The target is 7,8-dihydroneopterin aldolase from cyanobacteria (Cyanophyceae), an enzyme of folate biosynthesis. The site combines a short helix, neighbouring strands that carry aromatic side chains, and a proline-rich loop.

Target sequence: MRDRLIVSGLRYYGYTGLDEAERALGQWFEVDFELWADLRPAALSGQLCDSLDYRSAVAGIAELVKSNQFVLIESLAEAIAEMVLRETGASKAKIRLTKCHPPIPELTGRVTVEIVRP

The starting design is a helical minibinder of 94 residues: GIEKKEKELKKLLKKLAPVVKKVDKLQAKGAEKYKKEIKKLLKKARPLIKKIAKLIKKIAPFVDISELGGQLWDIIGDNPDLFDIVGEVTREVQ

The two are predicted to dock like this:
Amino acid sequence: MRDRLIVSGLRYYGYTGLDEAERALGQWFEVDFELWADLRPAALSGQLCDSLDYRSAVAGIAELVKSNQFVLIESLAEAIAEMVLRETGASKAKIRLTKCHPPIPELTGRVTVEIVRP
Amino acid sequence: GIEKKEKELKKLLKKLAPVVKKVDKLQAKGAEKYKKEIKKLLKKARPLIKKIAKLIKKIAPFVDISELGGQLWDIIGDNPDLFDIVGEVTREVQ
Repeated sequence: MRDRLIVSGLRYYGYTGLDEAERALGQWFEVDFELWADLRPAALSGQLCDSLDYRSAVAGIAELVKSNQFVLIESLAEAIAEMVLRETGASKAKIRLTKCHPPIPELTGRVTVEIVRP
Repeated sequence: GIEKKEKELKKLLKKLAPVVKKVDKLQAKGAEKYKKEIKKLLKKARPLIKKIAKLIKKIAPFVDISELGGQLWDIIGDNPDLFDIVGEVTREVQ
């Protein structure tokens, strides 16, 4: 497929990181996600029950970023992907997860992991 | 306790902001030309950032510091000298 629902520009403060300064200070994380599903049933029926429940996916992402502390952003991205697939029933999900301010020597940029699941 | 530390953190962020703004301004005018004054301002910023990191470490387990932590990162922006200072002083307080 085919059709996608894309949610972008989510921003939450979290403490995932390998470096002790990351875990102590926290930083902003940005999350973008894409869900693959056939959007026609909802469009034709007008019924909320036929729609992707991206609102519950957003709530779950916020909880994972804010309340969980992983060592690796790959682990956080994996947890996000697993949750959004489970909550929405989408056939495929793409997760883009960015550390906005890693306070690591000589790392003057952002770090992004992008995964697709299943 | 925690409320007092949170108020102190707000005060330190307010003190840091103009110092960093001046660093950014002088670097934009000419980093080599104003090298000496930039170095002096970075020296002034360092103890402020260290106190901020210390407070965040103490407060973060007990309160949501996203707004104040976010203010720190907004002040620091993408300035590499200030990023280096933040990382250095944070590891020193741990």

The binder meets the site mainly through its third and fourth helices. Every gain, loss or lack of change in binding described here is computed rather than measured, as is every structure. Each mutant carries one swap and is compared with the working design, meaning the best sequence up to that point.

The first mutant changes tryptophan 73 to glutamate in helix 3, and predicted affinity falls. The tryptophan lies against the target's Tyr13, Leu25, His101 and Pro103, with hydrogen bonds to Tyr13 and the backbone of Gly26. The mutant cannot be placed reliably on the target, so its contacts are unknown. A small, charged carboxylate is probably a poor substitute for a broad ring on this largely nonpolar surface.

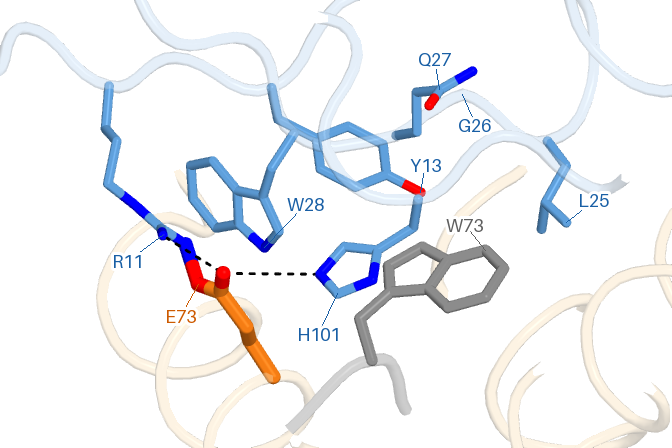
Tryptophan 73 to glutamate, with the old side chain in gray, the new one in orange, and target residues including Tyr13, Leu25, Gly26 and His101 in blue. The close-ups each come from a single predicted structure, whose polar contacts are dashed; only those that persist from model to model count as bonds in the text.

In helix 4, the swap of glycine 87 to tryptophan sends computed binding sharply up. Glycine only grazes the target's Pro103, whereas the indole ring fits against Ala21, Glu22, Leu25 and Pro103 and hydrogen bonds to the backbone of His101. It appears to fill an empty space between the target's helix and loop. Elsewhere, binder Trp73 reaches target Gln27, and binder Asp64 forms a salt bridge with target Lys66. This mutant becomes the working design.

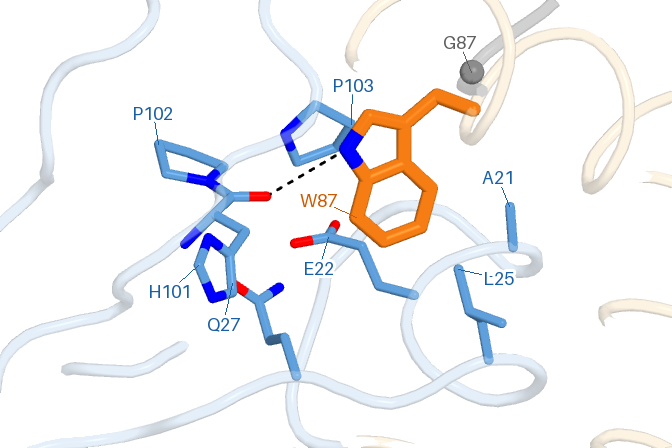
Glycine 87 to tryptophan, among target residues Ala21, Glu22, Leu25, His101 and Pro103.

With tryptophan 73 to asparagine, predicted affinity falls steeply. In the working design the ring touches the target's Tyr13, Leu25, Gln27, Trp28 and His101 and bonds to the Gly26 backbone. Asparagine keeps only Tyr13, and the binder shifts on the site. An amide can donate a hydrogen bond as an indole does, but it seems too small to span this patch.

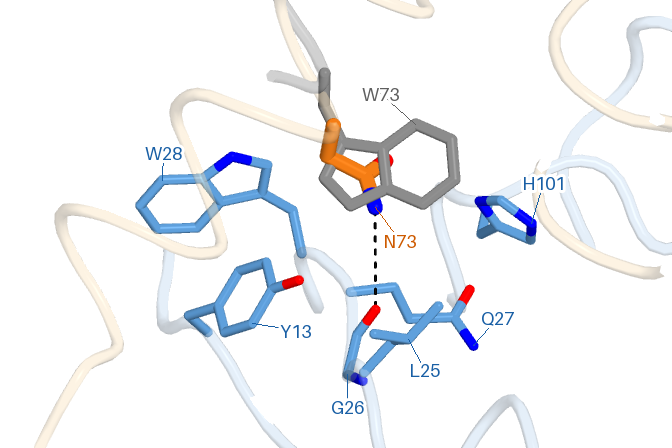
Tryptophan 73 to asparagine, with the target's Tyr13, Leu25, Gly26, Gln27, Trp28 and His101.

Changing isoleucine 65 to phenylalanine, at the start of helix 3, brings computed binding down. The side chain trades the target's Tyr13 for Tyr15. Binder Ala60 loses its own contact with that tyrosine and the salt bridge from binder Asp64 opens, although binder Asp74 picks up target Arg11 and Trp28. The larger ring may displace a neighbour more than it adds useful surface.

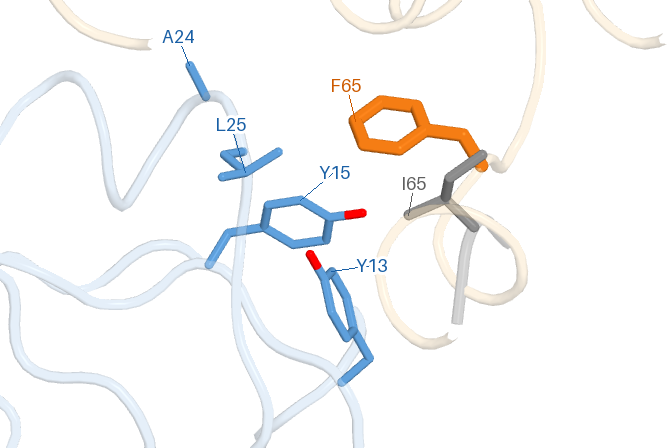
Isoleucine 65 to phenylalanine, near the target's Tyr13 and Tyr15.

The next swap, phenylalanine 83 to tyrosine in helix 4, leaves predicted affinity about level. Both rings rest on the target's His101. Tyrosine adds a hydrogen bond to that histidine and touches target Thr108. An exposed hydrogen bond often gains little, since its partners could bond to water instead. Phenylalanine stays in the working design.

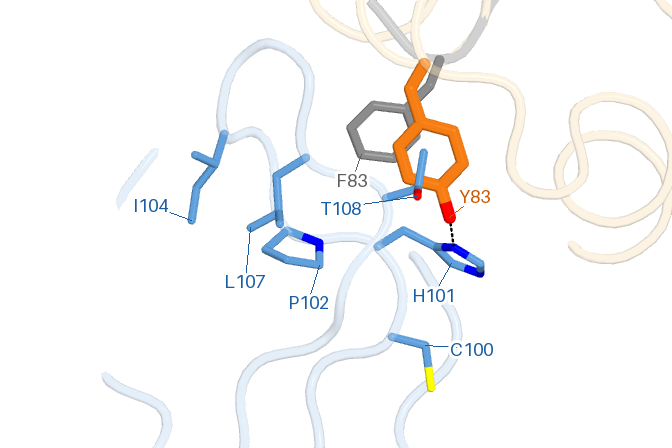
Phenylalanine 83 to tyrosine, beside target residues including His101 and Thr108.

For valine 86 to isoleucine, also in helix 4, computed binding is essentially unchanged. The extra methyl group turns a glancing touch on the target's Leu25 into fuller contact, while binder Arg91 loses a hydrogen bond to the backbone of target Pro103. These effects may cancel, and the swap is not kept.

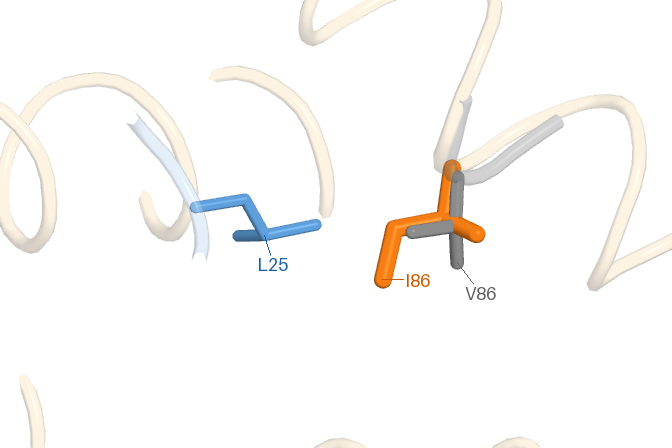
Valine 86 to isoleucine, next to the target's Leu25.

In the loop before helix 3, aspartate 64 to arginine makes predicted affinity fall a long way. Aspartate pairs with the target's Lys66, whereas arginine finds no lasting partner and is plausibly repelled by that lysine. Nearby, binder Ala60 and Ile65 lose hold of target Tyr15 and Tyr13, respectively. New polar contacts from binder Gly70 and Asp74 apparently do not compensate.

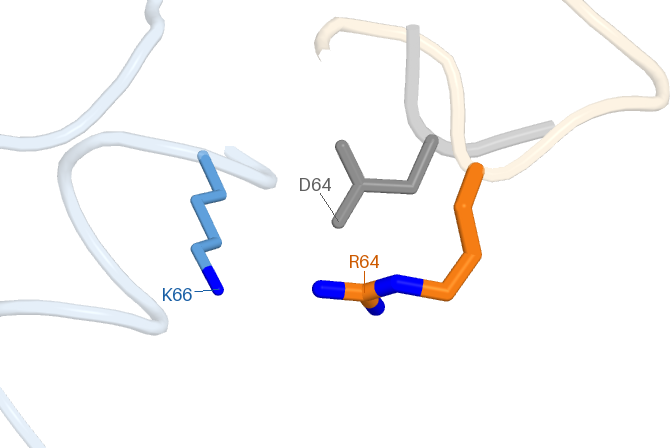
Aspartate 64 to arginine, with the target's Lys66.

Lysine 40 to serine, in helix 2, leaves computed binding where it was. Neither side chain has a persistent contact with the target, so there is presumably little to gain or lose at the interface. The working design keeps its lysine.

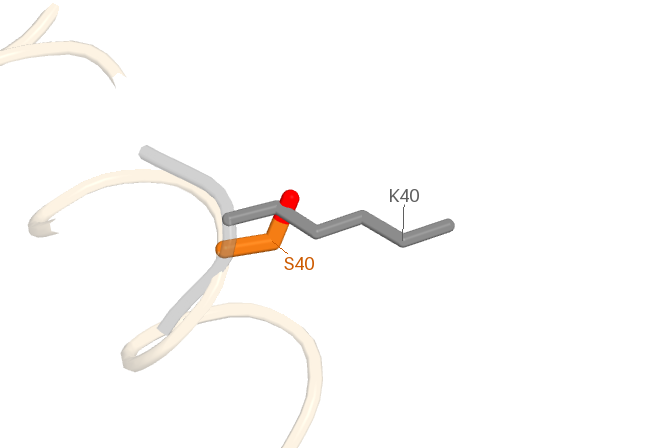
Lysine 40 to serine, with no target residue near enough to be drawn.

When the swap is leucine 68 to phenylalanine in helix 3, predicted affinity rises. Neither residue stays in touch with the target, so direct contact does not explain the result. Around it, binder Gly70 gains a backbone hydrogen bond to target Trp28, binder Leu72 meets target Leu25, and binder Ile65 moves from target Tyr13 to Tyr15. The contacts of binder Ala60 and Asp64 are lost. The ring may act by adjusting how helix 3 sits, and the swap is carried forward.

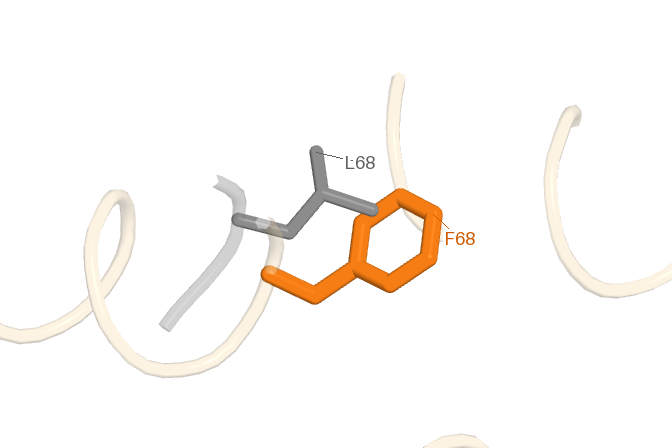
Leucine 68 to phenylalanine, with no target residue within drawing distance.

Computed binding goes down heavily with serine 66 to tyrosine, in binder helix 3. Both side chains lie against the target's Tyr13, but in the mutant binder Trp73 loses its hydrogen bond to that residue and binder Leu72 parts from target Leu25. The likely reading is that a bulky ring crowds a spot where the helix runs close to the target.

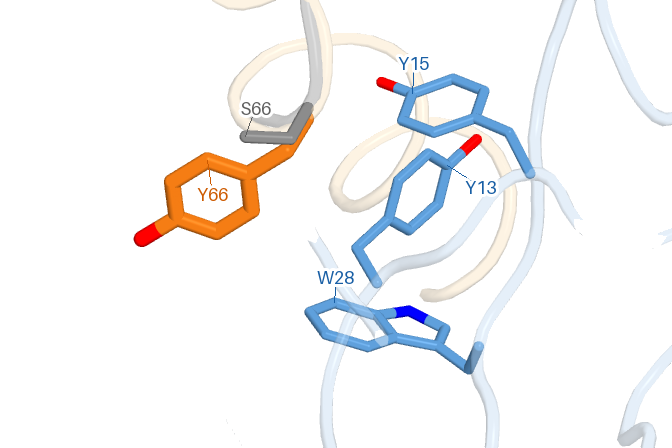
Serine 66 to tyrosine, facing the target's Tyr13, Tyr15 and Trp28.

At the binder's C-terminus, glutamine 94 to isoleucine has no appreciable effect on predicted affinity. Contact moves from the target's Ala24 to Glu20 and Ala21. Chain ends tend to be mobile and exposed, which may explain why the exchange matters so little. Glutamine is retained.

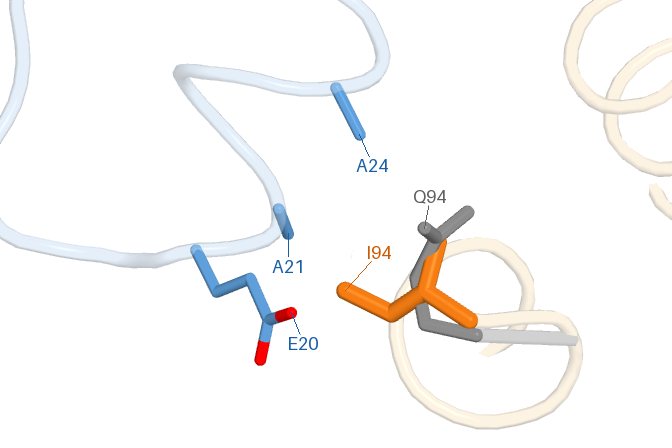
Glutamine 94 to isoleucine, alongside the target's Glu20, Ala21 and Ala24.

With phenylalanine 83 to lysine, computed binding goes up. Lysine preserves the contact with the target's His101 and adds hydrogen bonds to the backbone of Pro102 and Ile104, as a flexible chain tipped with an amine is well suited to do. Binder Trp87 also gains target Gln27, while binder Trp73 loses its hydrogen bond to target Tyr13. This stretch of loop may suit a polar, nonaromatic partner better than a ring. Lys83 joins the working design.

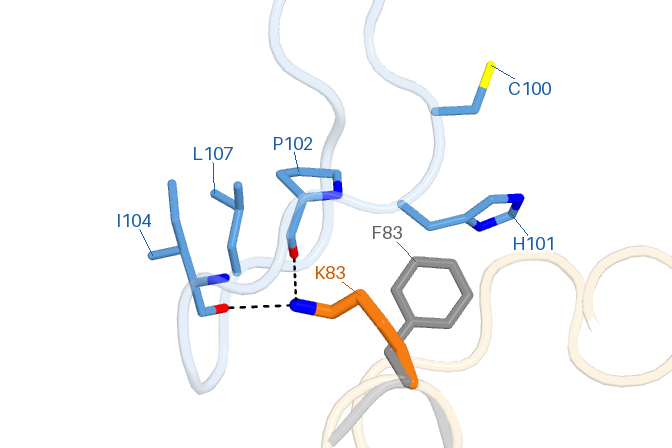
Phenylalanine 83 to lysine, with target residues including His101, Pro102 and Ile104.

Swapping tryptophan 73 to histidine causes a large fall in predicted affinity. Tryptophan covers the target's Tyr13, Leu25, Gln27 and His101 and bonds to the Gly26 backbone. With histidine the binder docks differently, and the new ring touches and hydrogen bonds to target Tyr15 instead. An aromatic ring with an NH group is apparently not enough without the size of the indole.

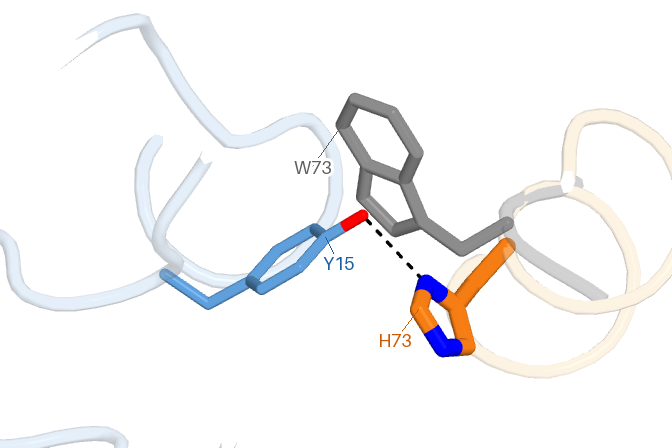
Tryptophan 73 to histidine near the target's Tyr15, with the old binder laid onto the new pose.

The mutant with tryptophan 87 to lysine sees computed binding go far down. Of the ring's contacts with the target's helix and loop, only Pro103 survives, and lysine forms a salt bridge with target Asp19. The binder shifts, separating its Gly70, Trp73 and Asp74 from target Trp28, Tyr13 and Arg11, respectively. This suggests that the tryptophan helps to position the whole interface.

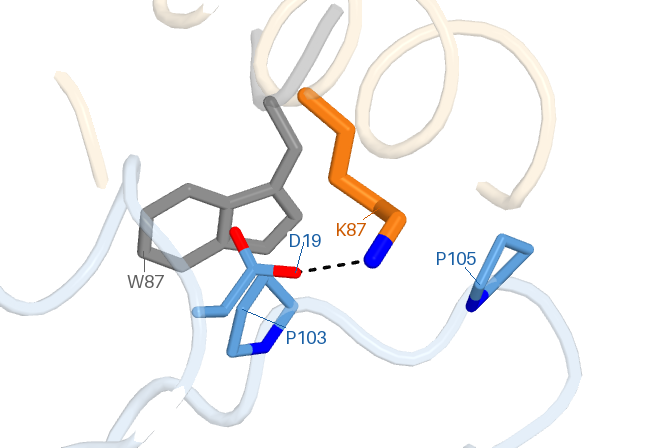
Tryptophan 87 to lysine near the target's Asp19, Pro103 and Pro105, with the old binder overlaid on the new pose.

Back in helix 3, aspartate 74 to tyrosine makes predicted affinity fall sharply. The aspartate forms a salt bridge with the target's Arg11 and a hydrogen bond with Trp28, whereas tyrosine holds no stable contact. The backbone bond from binder Gly70 to target Trp28 disappears too. A compact carboxylate probably suits this spot because it can both balance the arginine's charge and accept the indole's hydrogen bond.

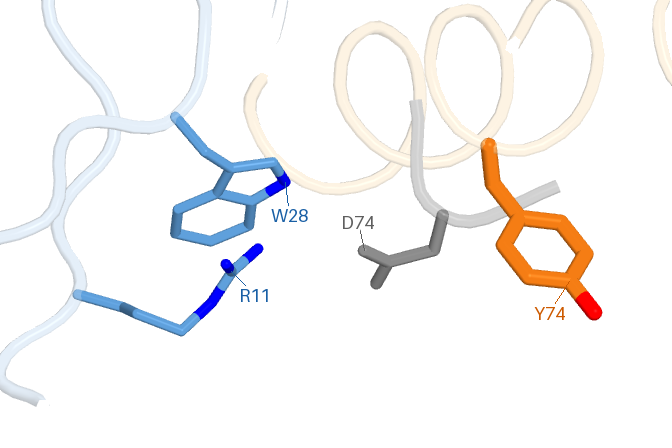
Aspartate 74 to tyrosine, opposite the target's Arg11 and Trp28.

Lysine 83 to aspartate reverses a charge, and computed binding holds steady. The bonds to the backbone of target Pro102 and Ile104 give way to a hydrogen bond with target His101, against which both residue 83 and binder Trp87 now rest. Neither lysine's positive charge nor its particular bonds therefore seem essential. The working design keeps lysine.

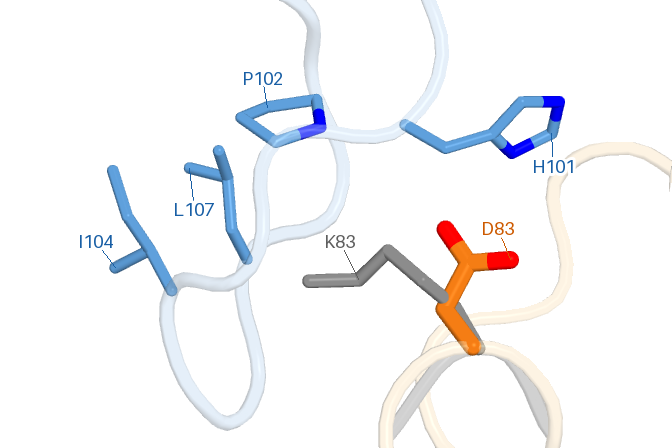
Lysine 83 to aspartate, beside the target's His101, Pro102, Ile104 and Leu107.

Predicted affinity stays much the same with glutamine 94 to methionine. Methionine keeps the contact with the target's Ala24 and extends to Glu20 and Ala21. As with isoleucine, nonpolar contact at the end of the chain appears to add little, and the swap is not adopted.

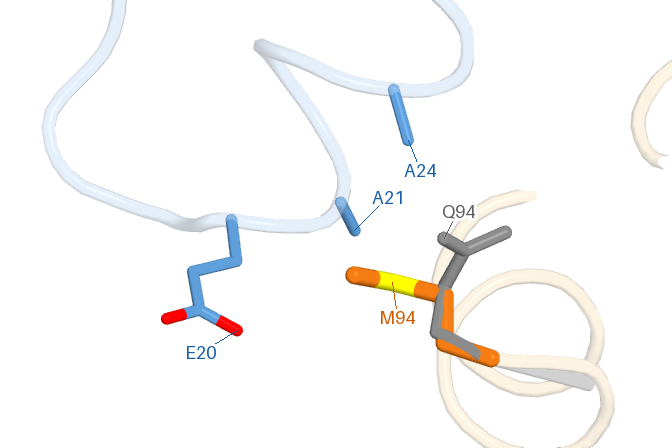
Glutamine 94 to methionine, with the target's Glu20, Ala21 and Ala24.

On changing tryptophan 87 to valine, computed binding goes down steeply. Valine reaches only the target's Pro103, giving up Ala21, Glu22, Leu25, Gln27 and the bond to the His101 backbone. The binder slips and loses the same helix 3 contacts as it does with lysine here, despite gaining others. Being hydrophobic is evidently insufficient when the side chain is too short to fill the space.

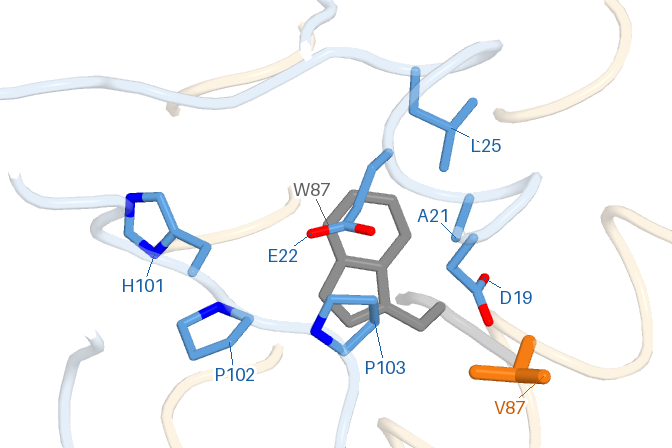
Tryptophan 87 to valine near the target's Ala21, Glu22, Leu25, His101 and Pro103, with the old binder laid onto the new pose.

The best design overall combines glycine 87 to tryptophan, leucine 68 to phenylalanine and phenylalanine 83 to lysine. Its predicted affinity is far above that of the start, and its interface is modelled with confidence.

Final sequence: GIEKKEKELKKLLKKLAPVVKKVDKLQAKGAEKYKKEIKKLLKKARPLIKKIAKLIKKIAPFVDISEFGGQLWDIIGDNPDLKDIVWEVTREVQ

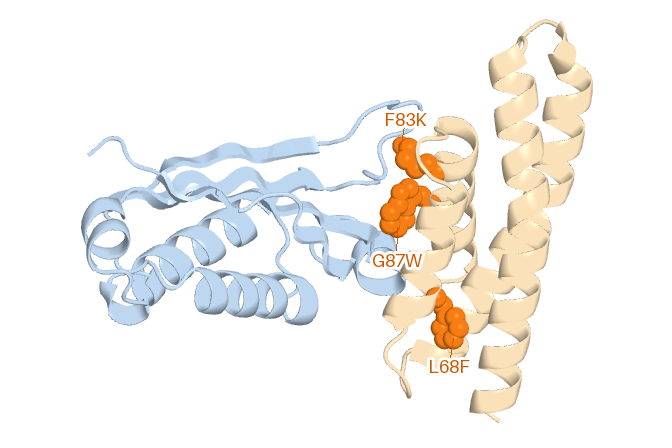
The whole final complex, with the target in pale blue, the binder in pale orange and the side chains that differ from the start as orange spheres.

Against this target, the predictions favor a binder anchored by tryptophans at positions 73 and 87. Both touch the target's Leu25, and each combines broad packing with a hydrogen bond to the target's backbone. They also favor aspartate at binder position 74, facing target Arg11 and Trp28, and a charged, nonaromatic side chain at 83, where lysine and aspartate do about equally well. Phenylalanine at 68 helps, apparently indirectly. The swaps tried at binder positions 40, 86 and 94 make little computed difference.

The predictions argue against smaller side chains at either tryptophan and against aromatic rings in place of binder Ile65, Ser66 or Asp74. They also disfavor arginine at binder position 64, near the target's Lys66. Added bulk pays best in these models where it fills the space between the target's helix and its proline-rich loop.